# Recognizing a Mixed Nonpolar and Charged Surface on a Hint Domain

A surface that mixes nonpolar side chains with acids and bases poses a chemical problem: a binder must cover the greasy parts without stripping water from charges it cannot pair. The Hedgehog/Intein (Hint) domain-containing protein from Gluconobacter presents such a site, spread across strands, loops and a helix.

Target sequence: MAATTITVGDVVKWRGSLHVIAEIQSGNAALCPVFPTRTIRHRADILIEFPDTLHLGLVDGALIRCEPFVFHNACKLTKDGSLSPALLCRMRRAIEREMDARRVEAGVAKYLVR

Starting minibinder, 66 residues: MAKSSWLRFSKPVKTKNGTYNIASLRLGDGAEVQLVDEDGRTLRRRLARDDREAKRIIERIARRLQ

A model of the two together, with the target as the first chain:
Amino acid sequence: MAATTITVGDVVKWRGSLHVIAEIQSGNAALCPVFPTRTIRHRADILIEFPDTLHLGLVDGALIRCEPFVFHNACKLTKDGSLSPALLCRMRRAIEREMDARRVEAGVAKYLVR
Amino acid sequence: MAKSSWLRFSKPVKTKNGTYNIASLRLGDGAEVQLVDEDGRTLRRRLARDDREAKRIIERIARRLQ
């Protein structure tokens, strides 16, 4: 049985929680957590909408928190599905927005932002 | 080459308490350095102005873990 290859846009499970792969390089993965709720609690949250909820088995609703963290052991991730191209695009844009916001906030917090 | 790459550096550090990952993600012209445990929890975040500062922060955290 051949090992399943994971790639950007795959939904993976790690220690009982779902994540989306935003990027993979050299055995490292940038992961965004998936929460099984429609309640937005973070500015980087994007809702997973129909029909993506159906395709991912998340019929009660879910969101992606587009706040990536780096996991060093990508080979231990198990694939549960994949995002549609449109949802992947939405996630990538949300990641860029959050990273840009953090960059601006860092400058303002230091009041040295020029 | 990939457009919009976020992953910059990653340094796993094996300790008596498990393996931690110290990594940086792109943040505009700078970076965000993260300390992540084996369970995927982010224990610490540090902002860096550029990749050079990010590398210094990564090495500092790595030394403190050992």
């Amino acid at each position: 049985m051949a090992a399943t290859t994971i790639t950007v846009g795959d939904v993976v499970k790690w220690r009982g929680s779902l994540h989306v792969i935003a990027e993979i390089q050299s055995g490292n993965a940038a992961l965004c957590p998936v929460f099984p709720t429609r309640t937005i609690r973070h500015r980087a949250d994007i809702l997973i909408e129909f029909p993506d909820t159906l395709h991912l088995g998340l019929v009660d609703g879910a969101l992606i928190r587009c706040e990536p963290f780096v996991f060093h052991n990508a080979c231990k991730l198990t694939k549960d599905g994949s995002l549609s191209p449109a949802l992947l695009c939405r996630m990538r844009r949300a990641i860029e927005r959050e990273m840009d916001a953090r960059r601006v906030e860092a400058g303002v917090a230091k009041y040295l932002v020029r | 080459m990939a457009k919009s790459s976020w992953l910059r550096f990653s340094k796993p550090v094996k300790t008596k308490n498990g393996t931690y990952n110290i990594a940086s993600l792109r943040l505009g012209d700078g970076a965000e350095v993260q300390l992540v445990d084996e369970d995927g929890r982010t224990l610490r975040r540090r902002l860096a102005r550029d990749d050079r500062e990010a590398k210094r922060i990564i090495e500092r955290i790595a030394r403190r873990l050992q």

All structures and binding effects described here are computed, not measured. Each candidate is built from the best design so far, called the baseline, and compared with it. Target residues are identified as such; all others belong to the binder.

## Beside the target helix

It would seem that G30Q leaves predicted affinity higher. Glycine in the binder's third strand has no steady partner, whereas glutamine just reaches target R103. So slight a contact hardly explains the gain, though replacing flexible glycine may also steady the strand. The swap is kept.

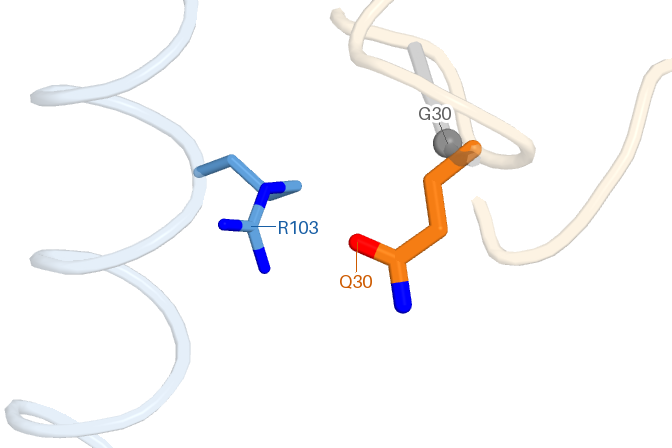
G30Q beside target R103, with the old side chain gray, the new one orange and target residues blue. Each close-up shows one of several predicted models, with close polar atoms joined by dashes; the text counts only contacts that most of the models share.

If L27R is made, binding is likely to be far poorer. Leucine in the second strand rests against target M99 and R103, while the arginine candidate cannot be placed reliably. Arginine may be too long for this spot, and its charge could repel target R103. Leucine stays.

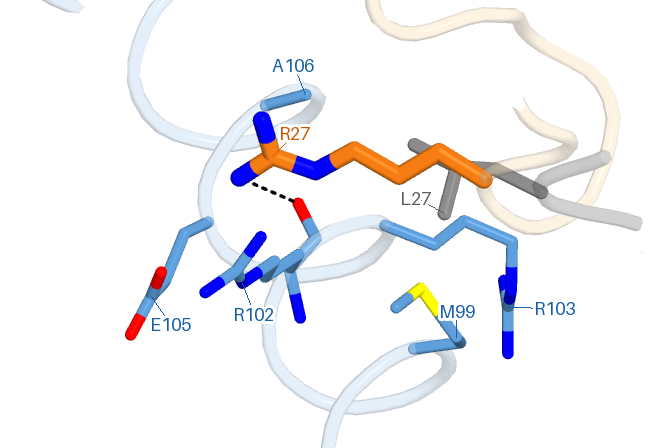
L27R with target M99, R102, R103, E105 and A106.

## The first strand and its neighbors

The candidate with L7R, L27F and E38Q is predicted to be much the weaker binder. In the baseline, L7 lies against target E23, N28 and V70, L27 meets the target helix, and loop residue E38 forms a salt bridge with target R15. The swaps add charge, add bulk and remove an acid, respectively. Without a dependable pose none can be singled out, and all are dropped.

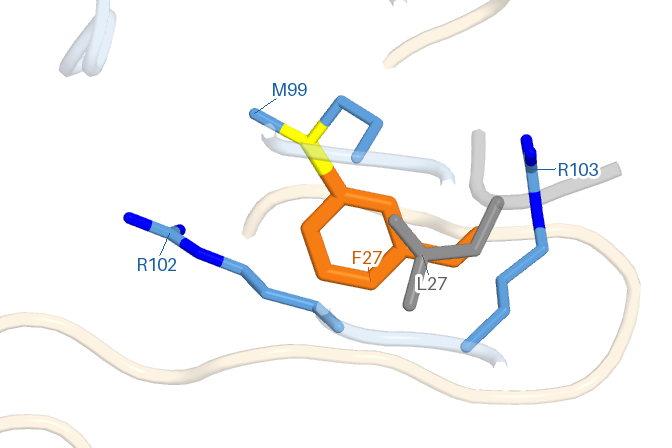
L27F with target M99, R102 and R103.

Together, S5T, L7T and R26H seem to hurt modelled binding severely and are discarded. S5 and the L7 backbone hydrogen-bond to target E23 in the baseline, and R26 pairs with target E96. Short, mostly neutral histidine would probably lose that salt bridge, but the candidate's placement is too uncertain to tell.

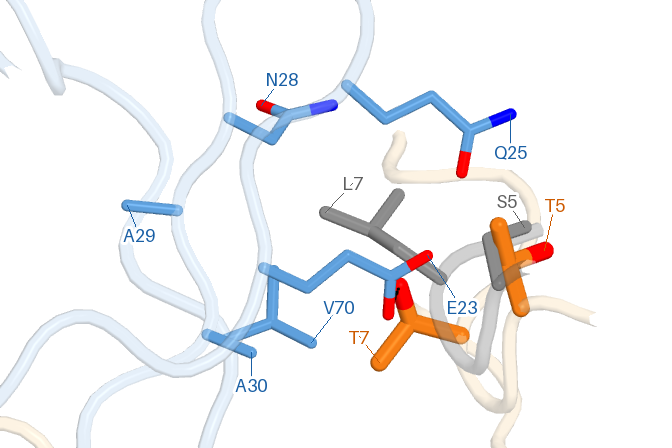
L7T and S5T with target E23, Q25, N28, A29, A30 and V70.

With W6Y, Q34L and L47E, the binder is predicted to fall far short of the baseline, which stands. W6 ordinarily nestles among target A22, R92, I95 and E96, Q34 hydrogen-bonds to the backbone of target P68 and V70, and L47 touches target A106. No trustworthy pose emerges. A smaller ring, a side chain unable to hydrogen-bond and a new charge could each contribute.

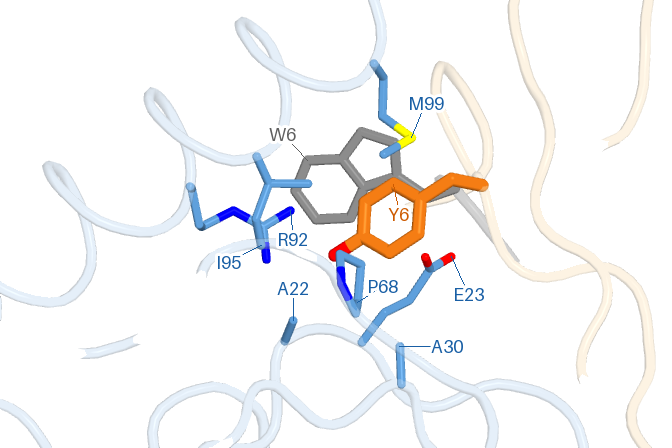
W6Y with target A22, E23, A30, P68, R92, I95 and M99.

The combination of L7N, R8I and D29S is a predicted winner. N7 gives up leucine's packing and merely grazes target Q25. Where R8 has no steady partner, I8 fits against target E23, N28 and V70 and makes a backbone hydrogen bond to target Q25. The pose shifts: W6 moves its backbone bond from target E23 to Q25 and loses hold of target E96. S29, like the aspartate it replaces, makes no lasting contact. A nonpolar, strand-favoring residue at position 8 plausibly helps, though its effect is not isolated. All three swaps carry forward.

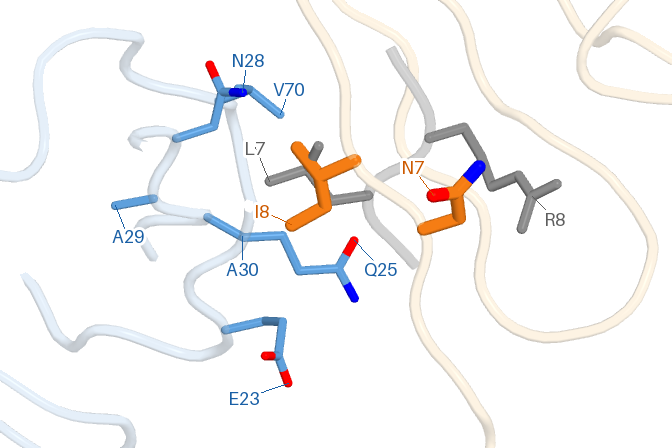
L7N and R8I with target E23, Q25, N28, A29, A30 and V70.

## The central strands and adjoining loops

It would seem that Q30K, E32H and Q34H leave predicted affinity much lower. K30 loses glutamine's contact with target R103. H32 still touches target M99 and R102 but forms no salt bridge, and H34 forfeits the hydrogen bonds to the backbone of target P68 and V70. The third strand apparently needs polar pairing as well as proximity, and it is left unchanged.

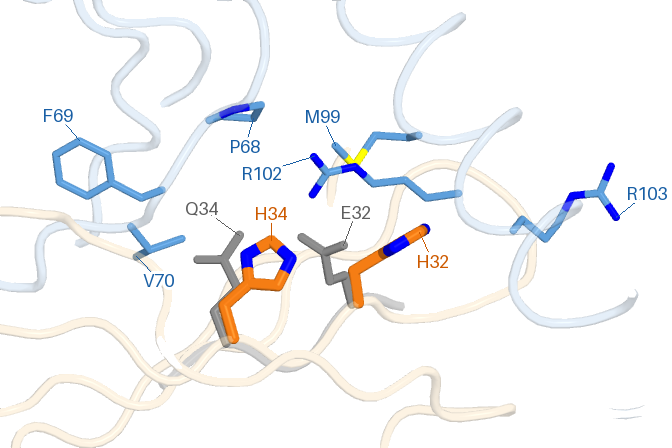
E32H and Q34H with target P68, F69, V70, M99, R102 and R103.

If D39N is made, binding is likely to be comparable. The loop's salt bridge to target R15 becomes a hydrogen bond, suggesting that a neutral polar partner suffices here. The baseline retains aspartate.

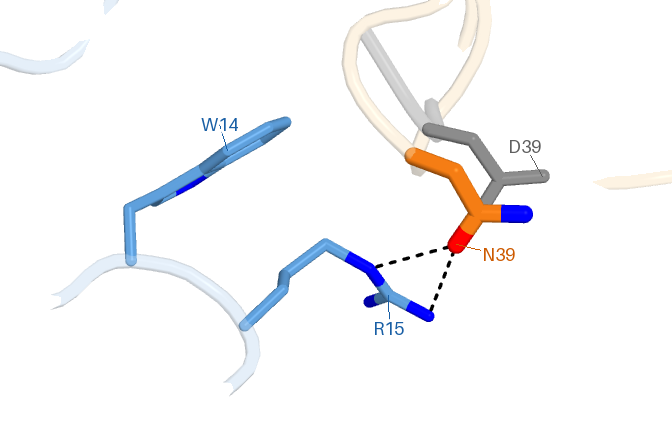
D39N with target W14 and R15.

The candidate with K11L, L27A and A31T is predicted to be the stronger binder. L27, which in this baseline leans on target E96, gives way to an alanine against target M99. T31 newly brushes the same methionine, and position 11 remains without a steady partner. Elsewhere, W6 regains its packing and hydrogen bond with target E96, and I8 reaches target A29. Less bulk at position 27 may let the sheet settle more comfortably, but the swaps share the credit and enter the baseline together.

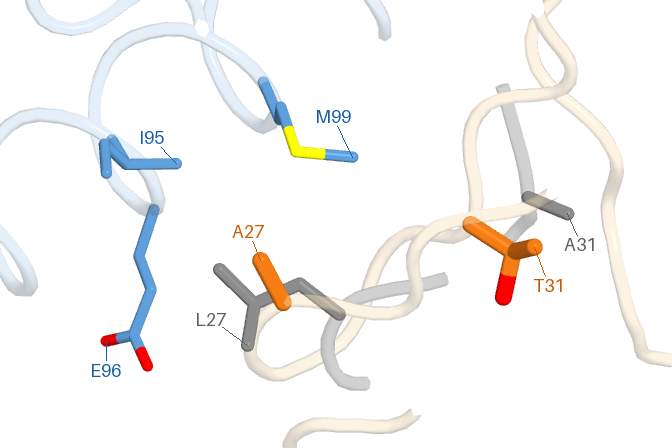
L27A and A31T with target I95, E96 and M99.

Together, N7L, Q30G and R45I seem to hurt modelled binding and are set aside. Either residue at position 7 only skims target Q25. Q30, however, now lies along target M99 and hydrogen-bonds to target D100 and R103, whereas glycine makes only faint contact. In the fourth strand, I45 loses arginine's salt bridge to target E67 and its bond to the backbone of target P68. Either polar loss could account for the decline.

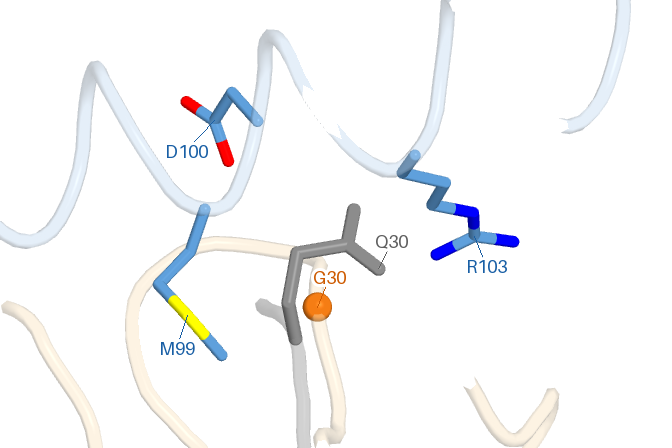
Q30G with target M99, D100 and R103.

## Across the target's strands

With S10W, the binder is predicted to underperform the baseline by a wide margin. Serine in the first strand hydrogen-bonds to target N28. Tryptophan instead spreads over target N28, V70 and H72, and P12 loses its contact with that histidine. The large ring probably crowds a place suited to a small polar group, so serine stays.

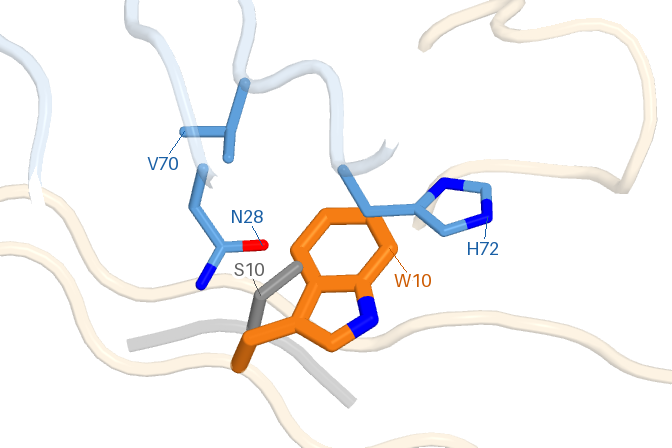
S10W with target N28, V70 and H72.

The combination of W6Y, I8H and L25Y is a heavy loser in the prediction and is rejected. It alters three packing residues at once: W6 against the target helix, I8 against target A29 and V70, and L25 against target A30 and P68. More polar rings may fit these surfaces poorly, but there is no reliable pose from which to judge.

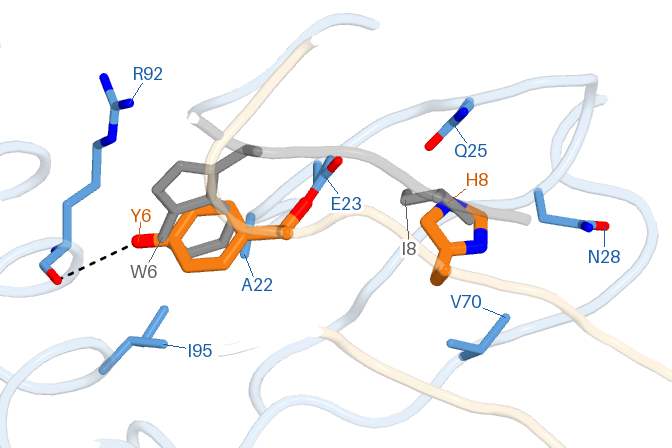
I8H and W6Y with target A22, E23, Q25, N28, V70, R92 and I95.

It would seem that T19E, V36I and E53D leave predicted affinity about where it is. E19 loses threonine's faint touch on target H72, I36 packs against target V70 instead of F69, and position 53 in the binder's helix stays out of contact. One nonpolar contact appears to stand in for another. None of the swaps is adopted.

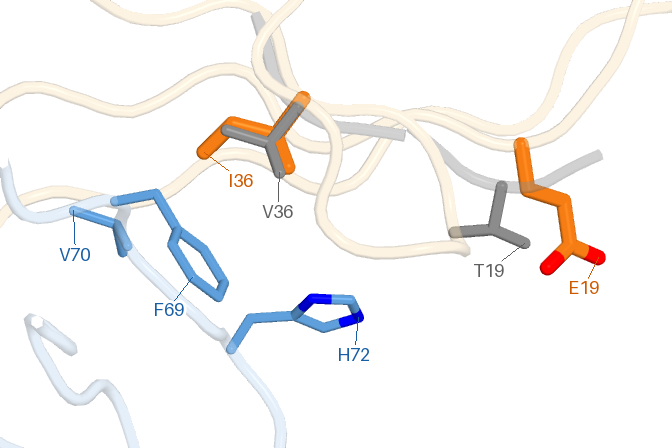
V36I and T19E with target F69, V70 and H72.

## The packed center and its charged border

If W6R, S29Y and E32L are made, binding is likely to be far poorer. The swaps replace the indole beside target R92 and I95 with a positive charge, enlarge a serine that hydrogen-bonds to target D100, and remove the acid paired with target R102. Any could be costly, but the candidate has no well-defined pose to distinguish them. The baseline holds.

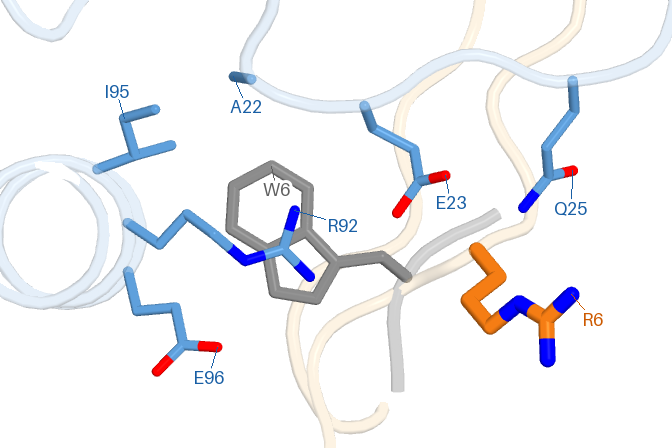
W6R, laid onto the earlier design's pose, with target A22, E23, Q25, R92, I95 and E96.

The candidate with L25I, T31M and V36M is predicted to be the weaker binder and is dropped. I25 retains target P68 but loses target A30. M31 touches target M99 as lightly as threonine does, and M36 moves from target F69 to V70. S10 also loses its bond to target N28. Shape may matter more here than added nonpolar bulk.

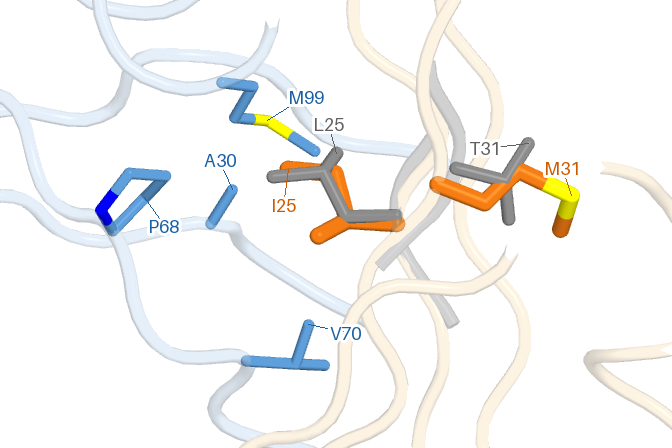
L25I and T31M with target A30, P68, V70 and M99.

Together, D39N, G40H and L47A seem to hurt modelled binding and are not retained. N39 trades the salt bridge with target R15 for a backbone hydrogen bond, and H40 packs against target W14 and F71 where glycine makes little contact. A47 keeps target R103 but loses target R102, while A48 loses its backbone bond to target R103. Since D39N alone is neutral on an earlier baseline, suspicion falls on the other two swaps.

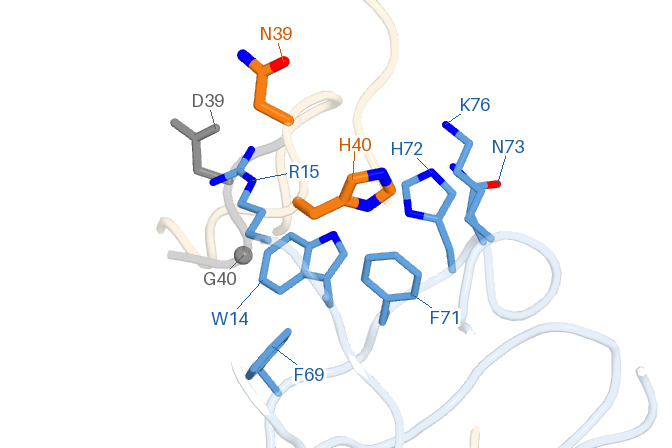
G40H and D39N with target residues including W14, R15, F69 and F71.

With I8F, Q30N and L47R, the binder is predicted to underperform the baseline, which remains. F8 extends isoleucine's packing to target I24, Q25 and A30, but W6 loses target E96 and L25 loses target A30. The shorter N30 misses the hydrogen bonds to target D100 and R103, and R47 brings positive charge against that arginine. These costs may outweigh any benefit from the ring.

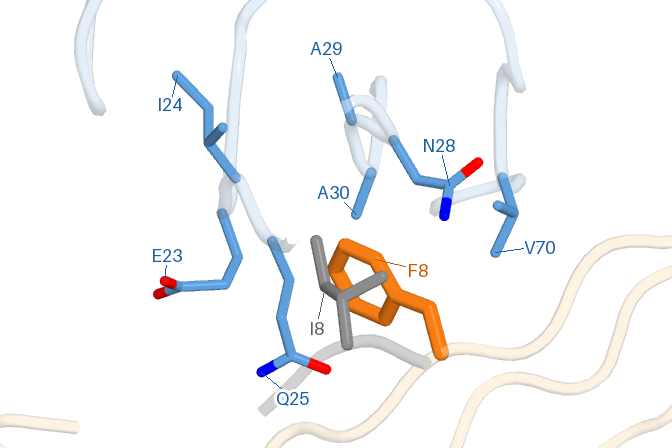
I8F with target E23, I24, Q25, N28, A29, A30 and V70.

The combination of I8L, N21Q and G28R is predicted to lose by a wide margin and is discarded. L8 gains target I24 and A30 but leaves target V70, and Q21 hydrogen-bonds to target H72 instead of the backbone of target V70. R28 forms salt bridges with target E96 and D100, which glycine cannot do. Meanwhile W6, P12 and L25 each lose some packing, suggesting that the new pairings do not repay a disturbed fit.

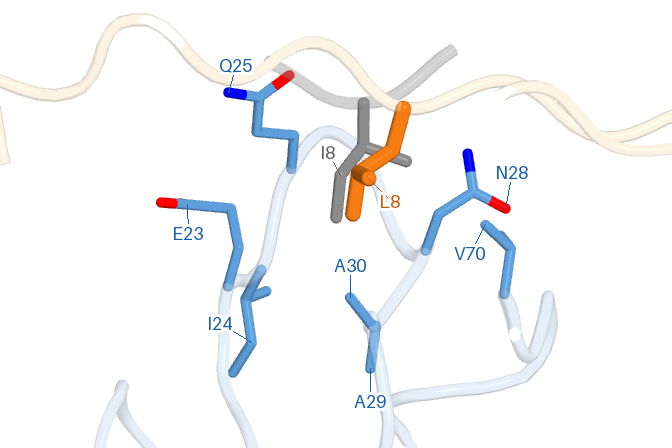
I8L with target E23, I24, Q25, N28, A29, A30 and V70.

## The whole interface

The best design carries L7N, R8I, K11L, L27A, D29S, G30Q and A31T. It is predicted to bind far better than the starting design, and its interface is modelled with confidence.

Final sequence: MAKSSWNIFSLPVKTKNGTYNIASLRAGSQTEVQLVDEDGRTLRRRLARDDREAKRIIERIARRLQ

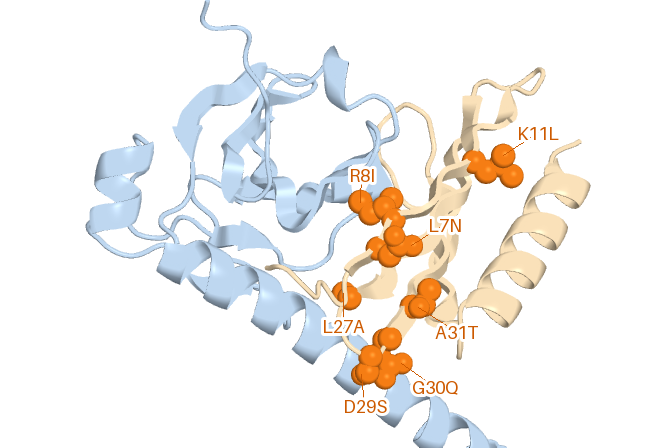
The final complex, with the target pale blue, the binder pale orange and side chains that differ from the start as orange spheres.

The predictions favor a binder sheet with closely fitted nonpolar side chains: tryptophan at 6 against the target helix, isoleucine at 8 reaching target V70, leucine at 25 across target A30 and P68, and a small alanine at 27 against target M99. Backbone hydrogen bonds from W6 and I8 to target Q25 align the first strand.

Around this center, they favor polar groups of suitable reach: S10 for target N28, Q30 for target D100 and R103, and N21 and Q34 for the target backbone around V70. E32 and R45 complement target R102 and E67, while position 39 accepts an acid or an amide. Much of this rests on grouped swaps. The clearest things to avoid, each tested alone, are arginine at 27 and tryptophan at 10; more broadly, the predictions disfavor bulk that gains new contacts at the expense of established packing and hydrogen bonds.